Researcher: The target is ribonuclease H from Araneidae.

Target sequence: MSTTVVPDHGPNKFVTVFIDGASSGNGQETAQAGIGVYWGAGNKLNTSLRLTGRQTNNRAEILAAVHALRQAKELGVNNIRVCTDSQFLINGITKWIDNWKGNNWNTSTGKPVVNKEEFMALENACQGINVDWRYVKAHDKNHGNNEADKLAVAGCNKSPEDL

Starting binder sequence: MTAEEIIEQLVDEALETPGLNPSDEEAVRDFVMERGDKMGVVESGKHTLAMFEVMIDEVWVRLQERVRARQ

Backbone model:
Amino acid sequence: MSTTVVPDHGPNKFVTVFIDGASSGNGQETAQAGIGVYWGAGNKLNTSLRLTGRQTNNRAEILAAVHALRQAKELGVNNIRVCTDSQFLINGITKWIDNWKGNNWNTSTGKPVVNKEEFMALENACQGINVDWRYVKAHDKNHGNNEADKLAVAGCNKSPEDL
Amino acid sequence: MTAEEIIEQLVDEALETPGLNPSDEEAVRDFVMERGDKMGVVESGKHTLAMFEVMIDEVWVRLQERVRARQ
Repeated sequence: MSTTVVPDHGPNKFVTVFIDGASSGNGQETAQAGIGVYWGAGNKLNTSLRLTGRQTNNRAEILAAVHALRQAKELGVNNIRVCTDSQFLINGITKWIDNWKGNNWNTSTGKPVVNKEEFMALENACQGINVDWRYVKAHDKNHGNNEADKLAVAGCNKSPEDL
Repeated sequence: MTAEEIIEQLVDEALETPGLNPSDEEAVRDFVMERGDKMGVVESGKHTLAMFEVMIDEVWVRLQERVRARQ
């Protein structure tokens, strides 16, 4: 079935998904950002979308993860490996979020955390799922990351949609 | 890298990044956080998140000085 996902080996069988964000014109009015979610060749769940709101690379990285996790919940997947080339995303959701929550979403110097709402959405999307975050190097030999990148870049050129 | 070296590199990168508006504080802080994390500021174990956030504030201040000097 084109919507079928295949768990990897091991005692905690994980379904693997690749995500990526892309943007152009960082912070300019003409900036365009998109997300890519790659489940596998020919999979109907593969996603290419344009962001709404601020068109930034970091928002795209976070919201690509949100989209993938919402898809996983719809599929009843309880163990998911999310592969990303964004160390920022991984550090934010696995380490920094606790500091920010403990400080009312302000940085240690009292500034508002920039991607607060996106990280809150991501934390909510992670509820009830065992997520294994994996860093993969961008623009390298990893086929899944390369496919997610193509989807994200294509998303930059689409009309904005709500995520 | 030392804290001073990290800060100066991030200021230079922000100035050299096409399309980054150096007067947009949210955009600059977002960029600097992503780039500094990519440099391993916190993950290297030499700096805490709190120290990194202080560095981000300093990058912002120095960037504004550089922008003002252009006028």

Modeller: All structures and effects on binding here are computed, not measured, and reflect how a structure prediction model scores the interface.

Researcher: What does Ala27Tyr do in the binder's second helix?

Modeller: It ranks better. Alanine has no steady contact, whereas tyrosine packs against the target's Arg54 and Thr56. The ring probably covers surface that a methyl group cannot reach. This becomes the parent sequence.

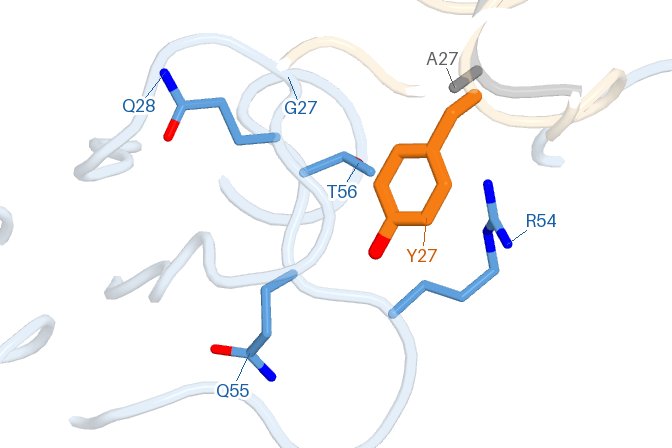
Ala27Tyr near target Arg54, Gln55 and Thr56, with the old side chain gray, the new one orange and target residues blue. These views use one predicted model apiece and draw its polar contacts as dashes; the description keeps to bonds found in a majority of the models.

Researcher: And Arg29Tyr, in the same helix?

Modeller: The score is about level. Arginine lies against the target's Lys111, placing two positive charges together. Tyrosine rests on target Val114 instead, and binder Glu25 forms a salt bridge to Lys111. However, binder Asp30 loses its hydrogen bond to target Asn115, and binder Met33 leaves target Trp100. Gains and losses may cancel, and the parent sequence stays.

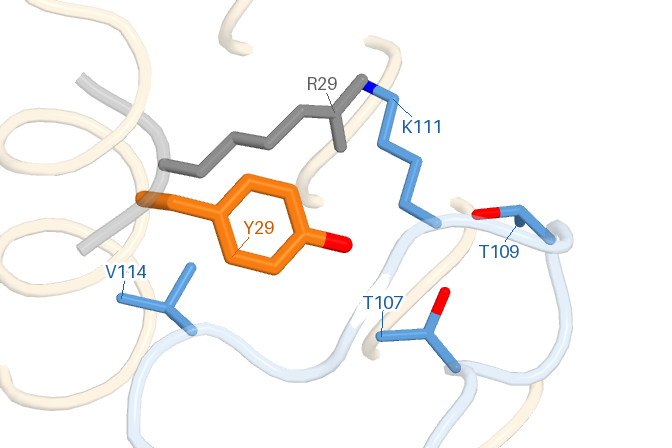
Arg29Tyr with target Lys111 and Val114.

Researcher: What about Met33Ile in helix 2 with Glu53Ala in helix 3?

Modeller: That ranks far worse, and the binder can no longer be placed reliably. In the parent sequence, Met33 nestles against the target's Phe88, Trp96 and Trp100, while Glu53 hydrogen-bonds to its Trp100 and Ser108. Branched isoleucine may fit the aromatic patch poorly, and alanine has no side-chain hydrogen bonds to offer. Either could be responsible.

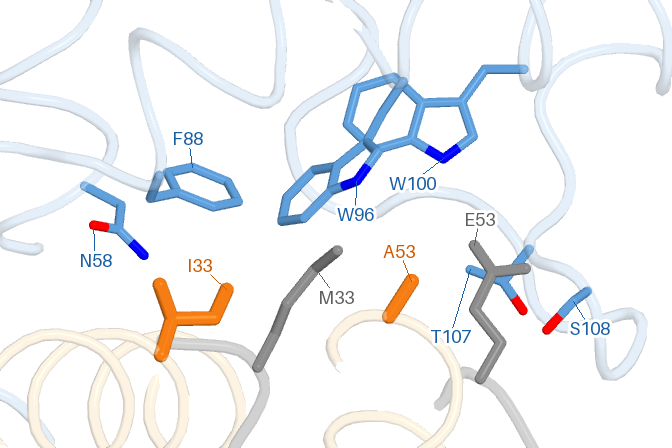
Met33Ile and Glu53Ala with target Phe88, Trp96, Trp100 and Ser108.

Researcher: How does Glu34Gln in helix 2 fare with Val42Leu in the following loop?

Modeller: This candidate is inferior by the score. Residue 34 shifts from the target's Asn58 to Asn57, and leucine packs against target Trp96, which valine only grazes. Binder Met33 loses target Trp100, but the contacts give no clear cause for the decline.

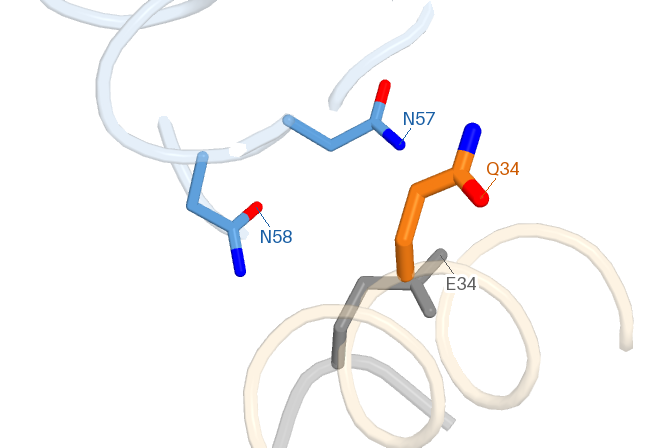
Glu34Gln with target Asn57 and Asn58.

Researcher: Suppose we make Asp24Glu, in the loop before helix 2, along with Glu34Ala.

Modeller: The pair ranks far worse. Asp24 has a salt bridge to the target's Arg54 that glutamate fails to keep, which suggests length matters as well as charge. Alanine at 34 also gives up most of the contact with target Asn58. The two effects cannot be separated.

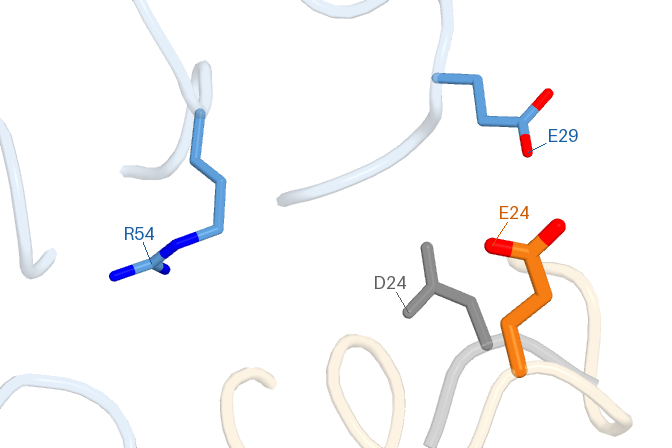
Asp24Glu with target Glu29 and Arg54.

Researcher: What does Val42Leu do alone?

Modeller: It ranks worse. Leucine reaches the target's Gln87, Phe88 and Trp96, and its backbone hydrogen-bonds to target Asn91. Elsewhere, binder Arg29 leaves target Lys111, and binder Asp30 trades target Val114 and Asn115 for Thr56 and the backbone of Asn57 and Asn58. The binder seems to settle differently, so richer local packing need not improve the whole interface.

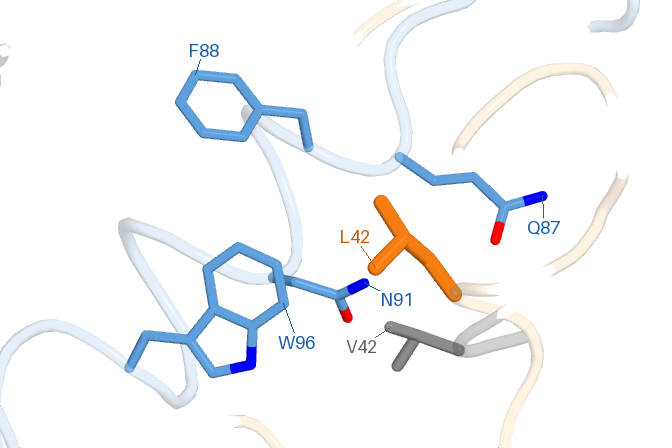
Val42Leu with target Gln87, Phe88, Asn91 and Trp96, the old binder overlaid on the new pose.

Researcher: Next is Glu43Ile in that loop, with Ala50Leu in helix 3.

Modeller: By the score, it is far inferior. Glu43 hydrogen-bonds to the target's Asn91 and pairs with its Lys95, while isoleucine makes no lasting contact. Leucine at 50 leans on target Ser108, where alanine had a backbone hydrogen bond. Binder Met33 also loses target Trp96 and Trp100. Lost polar bonds, added bulk or both may unseat it.

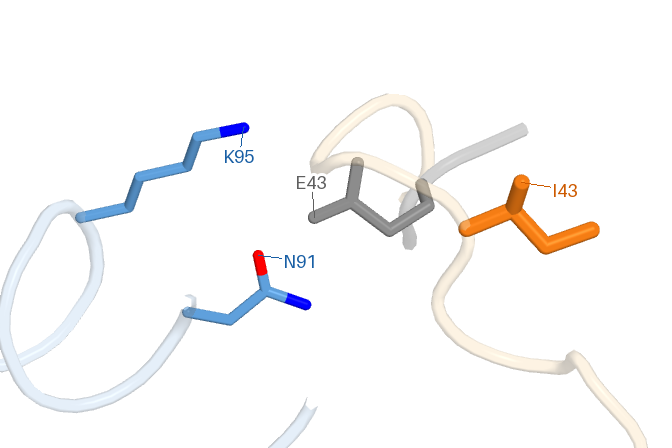
Glu43Ile with target Asn91 and Lys95.

Researcher: And Glu34Gln by itself?

Modeller: Worse than the parent sequence by the score. Both side chains lie against the target's Asn58. The charge is gone, but the contacts do not explain the drop.

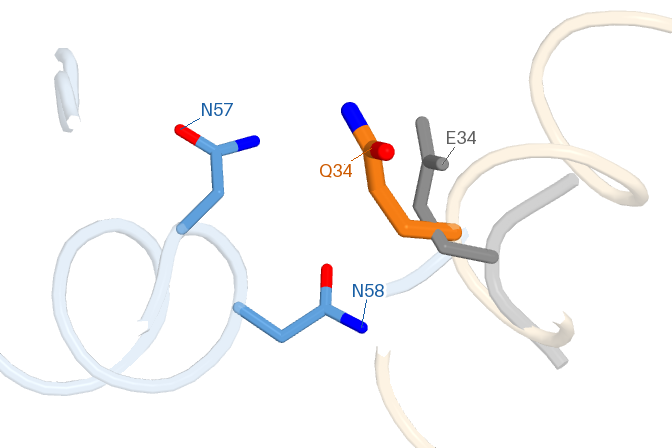
Glu34Gln with target Asn57 and Asn58.

Researcher: What happens with Asp37Gln in helix 2 and Val54Thr in helix 3?

Modeller: They rank far worse. Asp37 hydrogen-bonds to the target's Asn91 and the backbone of its Phe88, whereas glutamine merely rests on Phe88. A short carboxylate plausibly suits that backbone better. Threonine also loosens valine's contact with target Thr109, so either change may contribute.

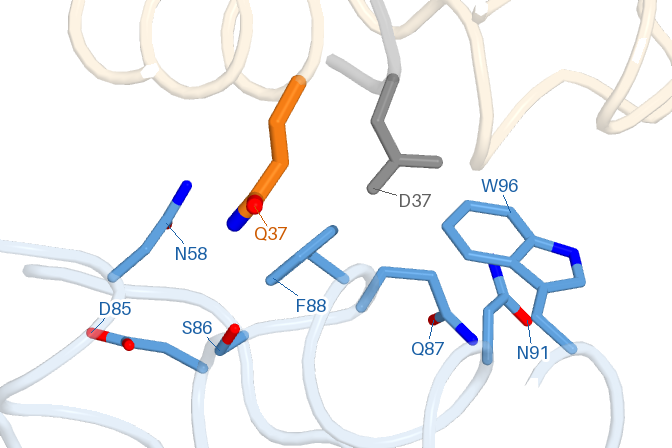
Asp37Gln with target Gln87, Phe88, Asn91 and Trp96.

Researcher: What if Arg29Tyr and Val42Leu are combined?

Modeller: Together they are superior by the score, although one was neutral alone and the other worse. Tyr29 again swaps the target's Lys111 for Val114, and binder Glu25 pairs with Lys111. Leu42 sits against target Gln87, Phe88 and Trp96, with its backbone bonded to Asn91. Perhaps tyrosine supports the pose that leucine favors, covering Val114 as binder Asp30 moves off it. Both changes join Tyr27 in the parent sequence.

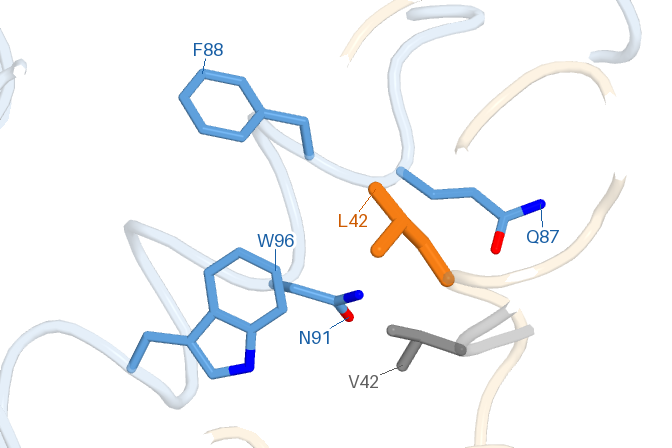
Val42Leu with target Gln87, Phe88, Asn91 and Trp96, the old binder superimposed on the new pose.

Researcher: How about Ile6Val in helix 1, with the reversal Tyr29Arg?

Modeller: That ranks worse. Neither residue at 6 has a steady target contact. Arginine still touches the target's Val114 but puts positive charge back beside its Lys111, and binder Asp57 loses its salt bridge to that lysine. Leu42 also loses its bond to target Asn91. This fits Leu42 depending on Tyr29, though Ile6Val could affect the fold.

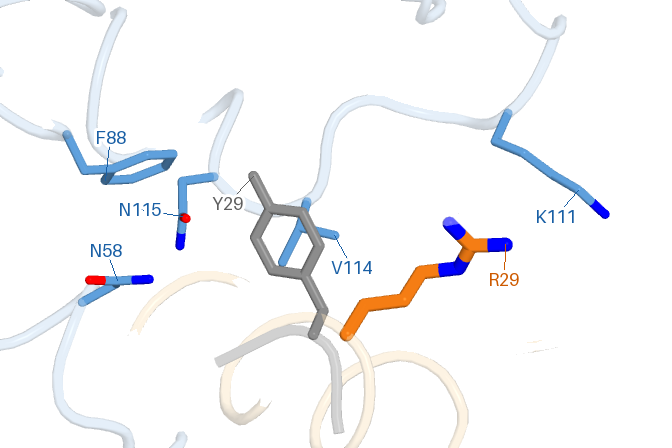
Tyr29Arg with target Lys111, Val114 and Asn115.

Researcher: And Asp37Leu with Glu53Gly?

Modeller: The candidate is far inferior by the score, with no dependable binding pose predicted. In the parent sequence, Asp37 bonds to the backbone of the target's Gln87 and Phe88, and Glu53 to its Trp100 and Ser108. Neither replacement can make those side-chain bonds, and glycine may also weaken the helix.

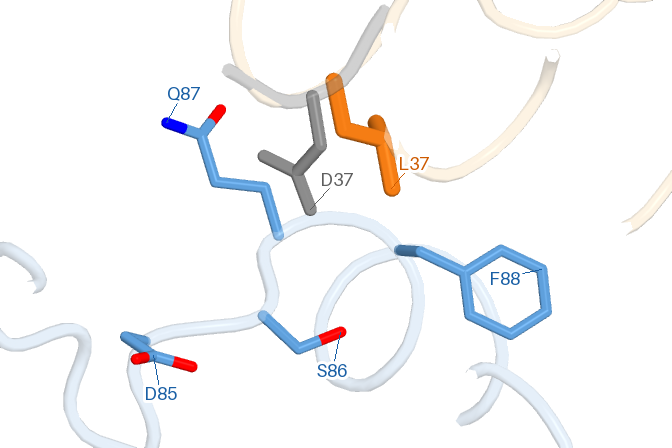
Asp37Leu with target Ser86, Gln87 and Phe88, the variant overlaid on the earlier design's pose.

Researcher: What comes of Glu43Met with Asp57Gly in helix 3?

Modeller: It ranks worse. Glu43 has no steady contact in this parent sequence, and methionine gains the target's Gln87 and Tyr135. Glycine, though, gives up Asp57's hydrogen bond to target Thr109 and salt bridge to target Lys111. That loss is the likelier cause, although it is not tested alone.

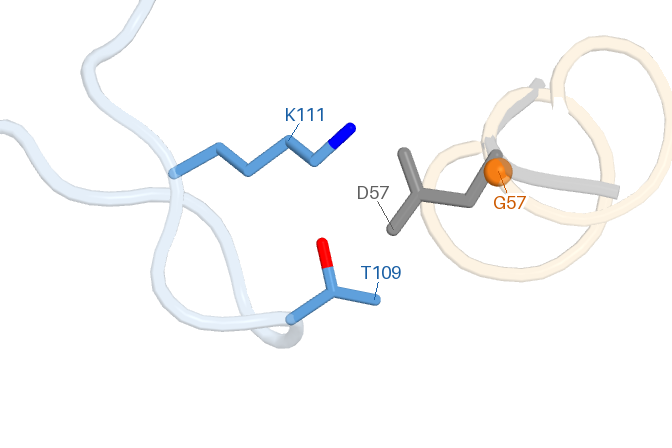
Asp57Gly with target Thr109 and Lys111.

Researcher: What about Ala50Gly with Glu53Asp?

Modeller: The ranking is essentially unchanged. Alanine and glycine both just brush the target's Ser108. Aspartate loses the bond to target Trp100 but keeps those to Ser108 and its backbone, along with the contact with target Thr107. Holding that target loop may be the main job of residue 53. The parent sequence stays.

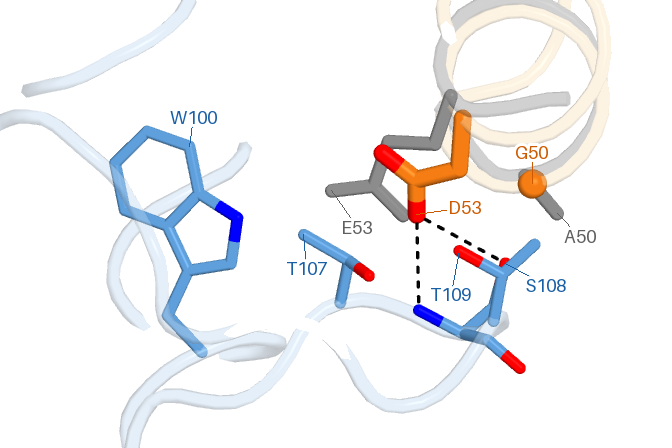
Glu53Asp and Ala50Gly with target Trp100, Thr107 and Ser108.

Researcher: Consider Gly19Ala, in the loop before helix 2, with Asp30Trp in the helix.

Modeller: This ranks far worse. Residue 19 only skims the target either way. Asp30 hydrogen-bonds to the target's Asn58 and the backbone of Asn57 and Asn58. Tryptophan packs against target Asn58, Val114 and Asn115 without those bonds, and binder Tyr27 comes off target Arg54 and Thr56. The bulky ring probably displaces the helix, though Gly19Ala may contribute.

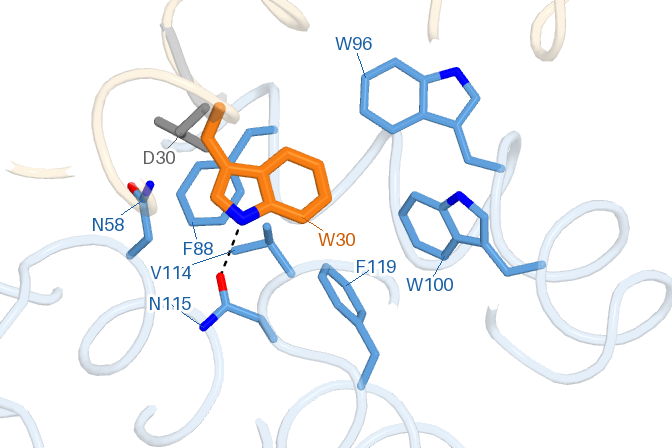
Asp30Trp with target Asn58, Val114 and Asn115, the old binder overlaid on the new pose.

Researcher: And Glu34Gln with Phe52Trp in helix 3?

Modeller: That pair ranks better and enters the parent sequence. Gln34 adds a hydrogen bond to the target's Asn57, which glutamate only touches, and binder Tyr27 gains one to the backbone of target Gln55. Trp52 meets target Trp96 as phenylalanine does, perhaps over a broader face. Glu34Gln alone was worse in an earlier parent sequence, so the gain could come from Trp52, the new context or both.

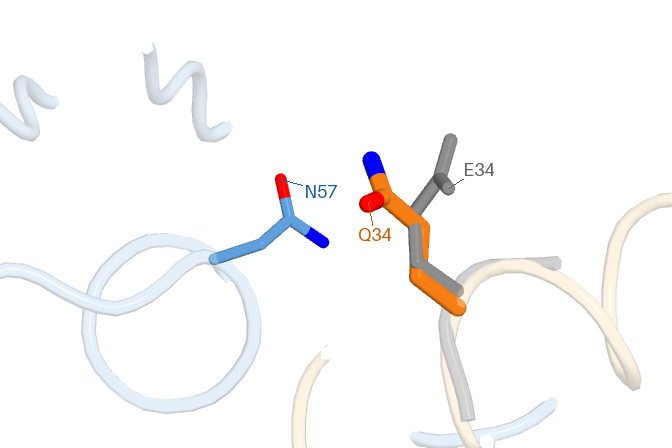
Glu34Gln with target Asn57.

Researcher: What does Trp60Phe do, further along helix 3?

Modeller: The score hardly moves. Tryptophan only grazes the target's Lys111 and phenylalanine has no steady contact, so little seems to be at stake. The parent sequence keeps Trp60.

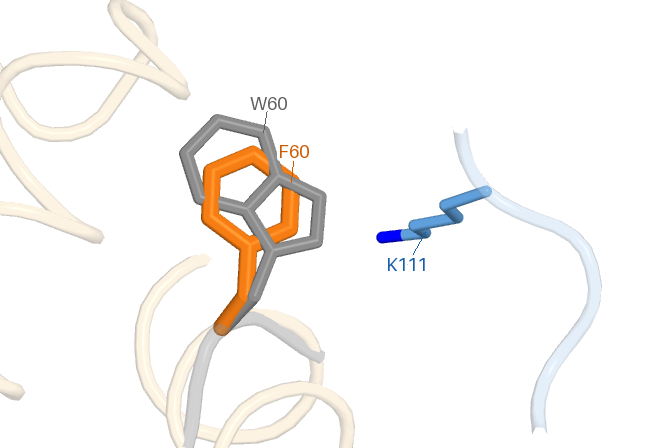
Trp60Phe with target Lys111.

Researcher: And Asn21Leu, in the loop before helix 2, with Glu53Leu?

Modeller: It ranks far worse, and the predicted placement becomes unreliable. Asn21 has only glancing contact with the target's Asn26 and Gly27, while Glu53 makes hydrogen bonds that leucine cannot. Every candidate lacking an acid at 53 loses its pose, which points to that position, though each carries a second change.

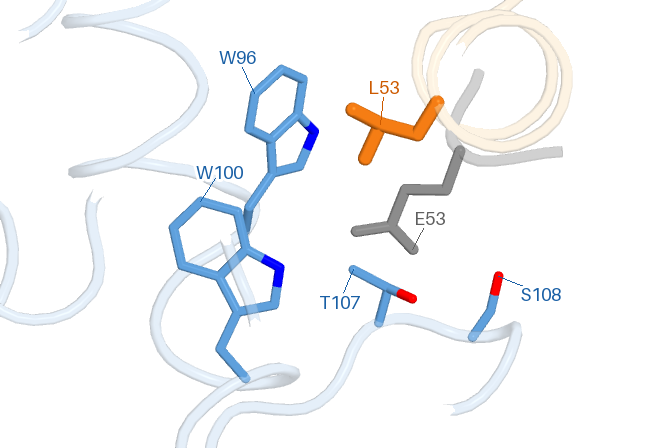
Glu53Leu with target Trp100, Thr107 and Ser108.

Researcher: Which design is best overall?

Modeller: The one carrying Ala27Tyr, Arg29Tyr, Glu34Gln, Val42Leu and Phe52Trp. It ranks far better than the start, with a confidently predicted interface.

Final binder sequence: MTAEEIIEQLVDEALETPGLNPSDEEYVYDFVMQRGDKMGVLESGKHTLAMWEVMIDEVWVRLQERVRARQ

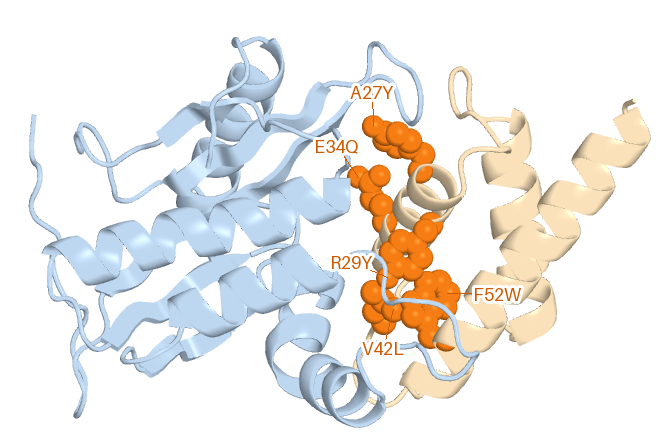
The final complex, with the target pale blue, the binder pale orange and side chains that differ from the start as orange spheres.

Researcher: So what does this target want from a binder?

Modeller: The predictions favor well-placed acidic side chains around a hydrophobic center. Binder Asp30 and Asp37 bond to the target's backbone at Asn57 and Asn58, and at Gln87 and Phe88. An acid at binder position 53 holds target Ser108. Binder Asp24 and Glu26 pair with target Arg54, and binder Glu25 and Asp57 with target Lys111.

In the center, binder Met33, Leu42, Leu49 and Trp52 cover the target's aromatic patch of Phe88, Trp96 and Trp100. Tyrosine at binder position 27, against target Arg54 and Thr56, is the clearest single gain. Leu42 is favored only alongside Tyr29, and Gln34, which bonds to target Asn57, only in the candidate that also brings Trp52.

The predictions argue against positive charge beside target Lys111 once Leu42 is present, against lengthening Asp24 or Asp37, and against replacing the acids at binder positions 30, 37, 53 and 57 with nonpolar residues or glycine. These warnings come largely from paired changes, so each is an inference.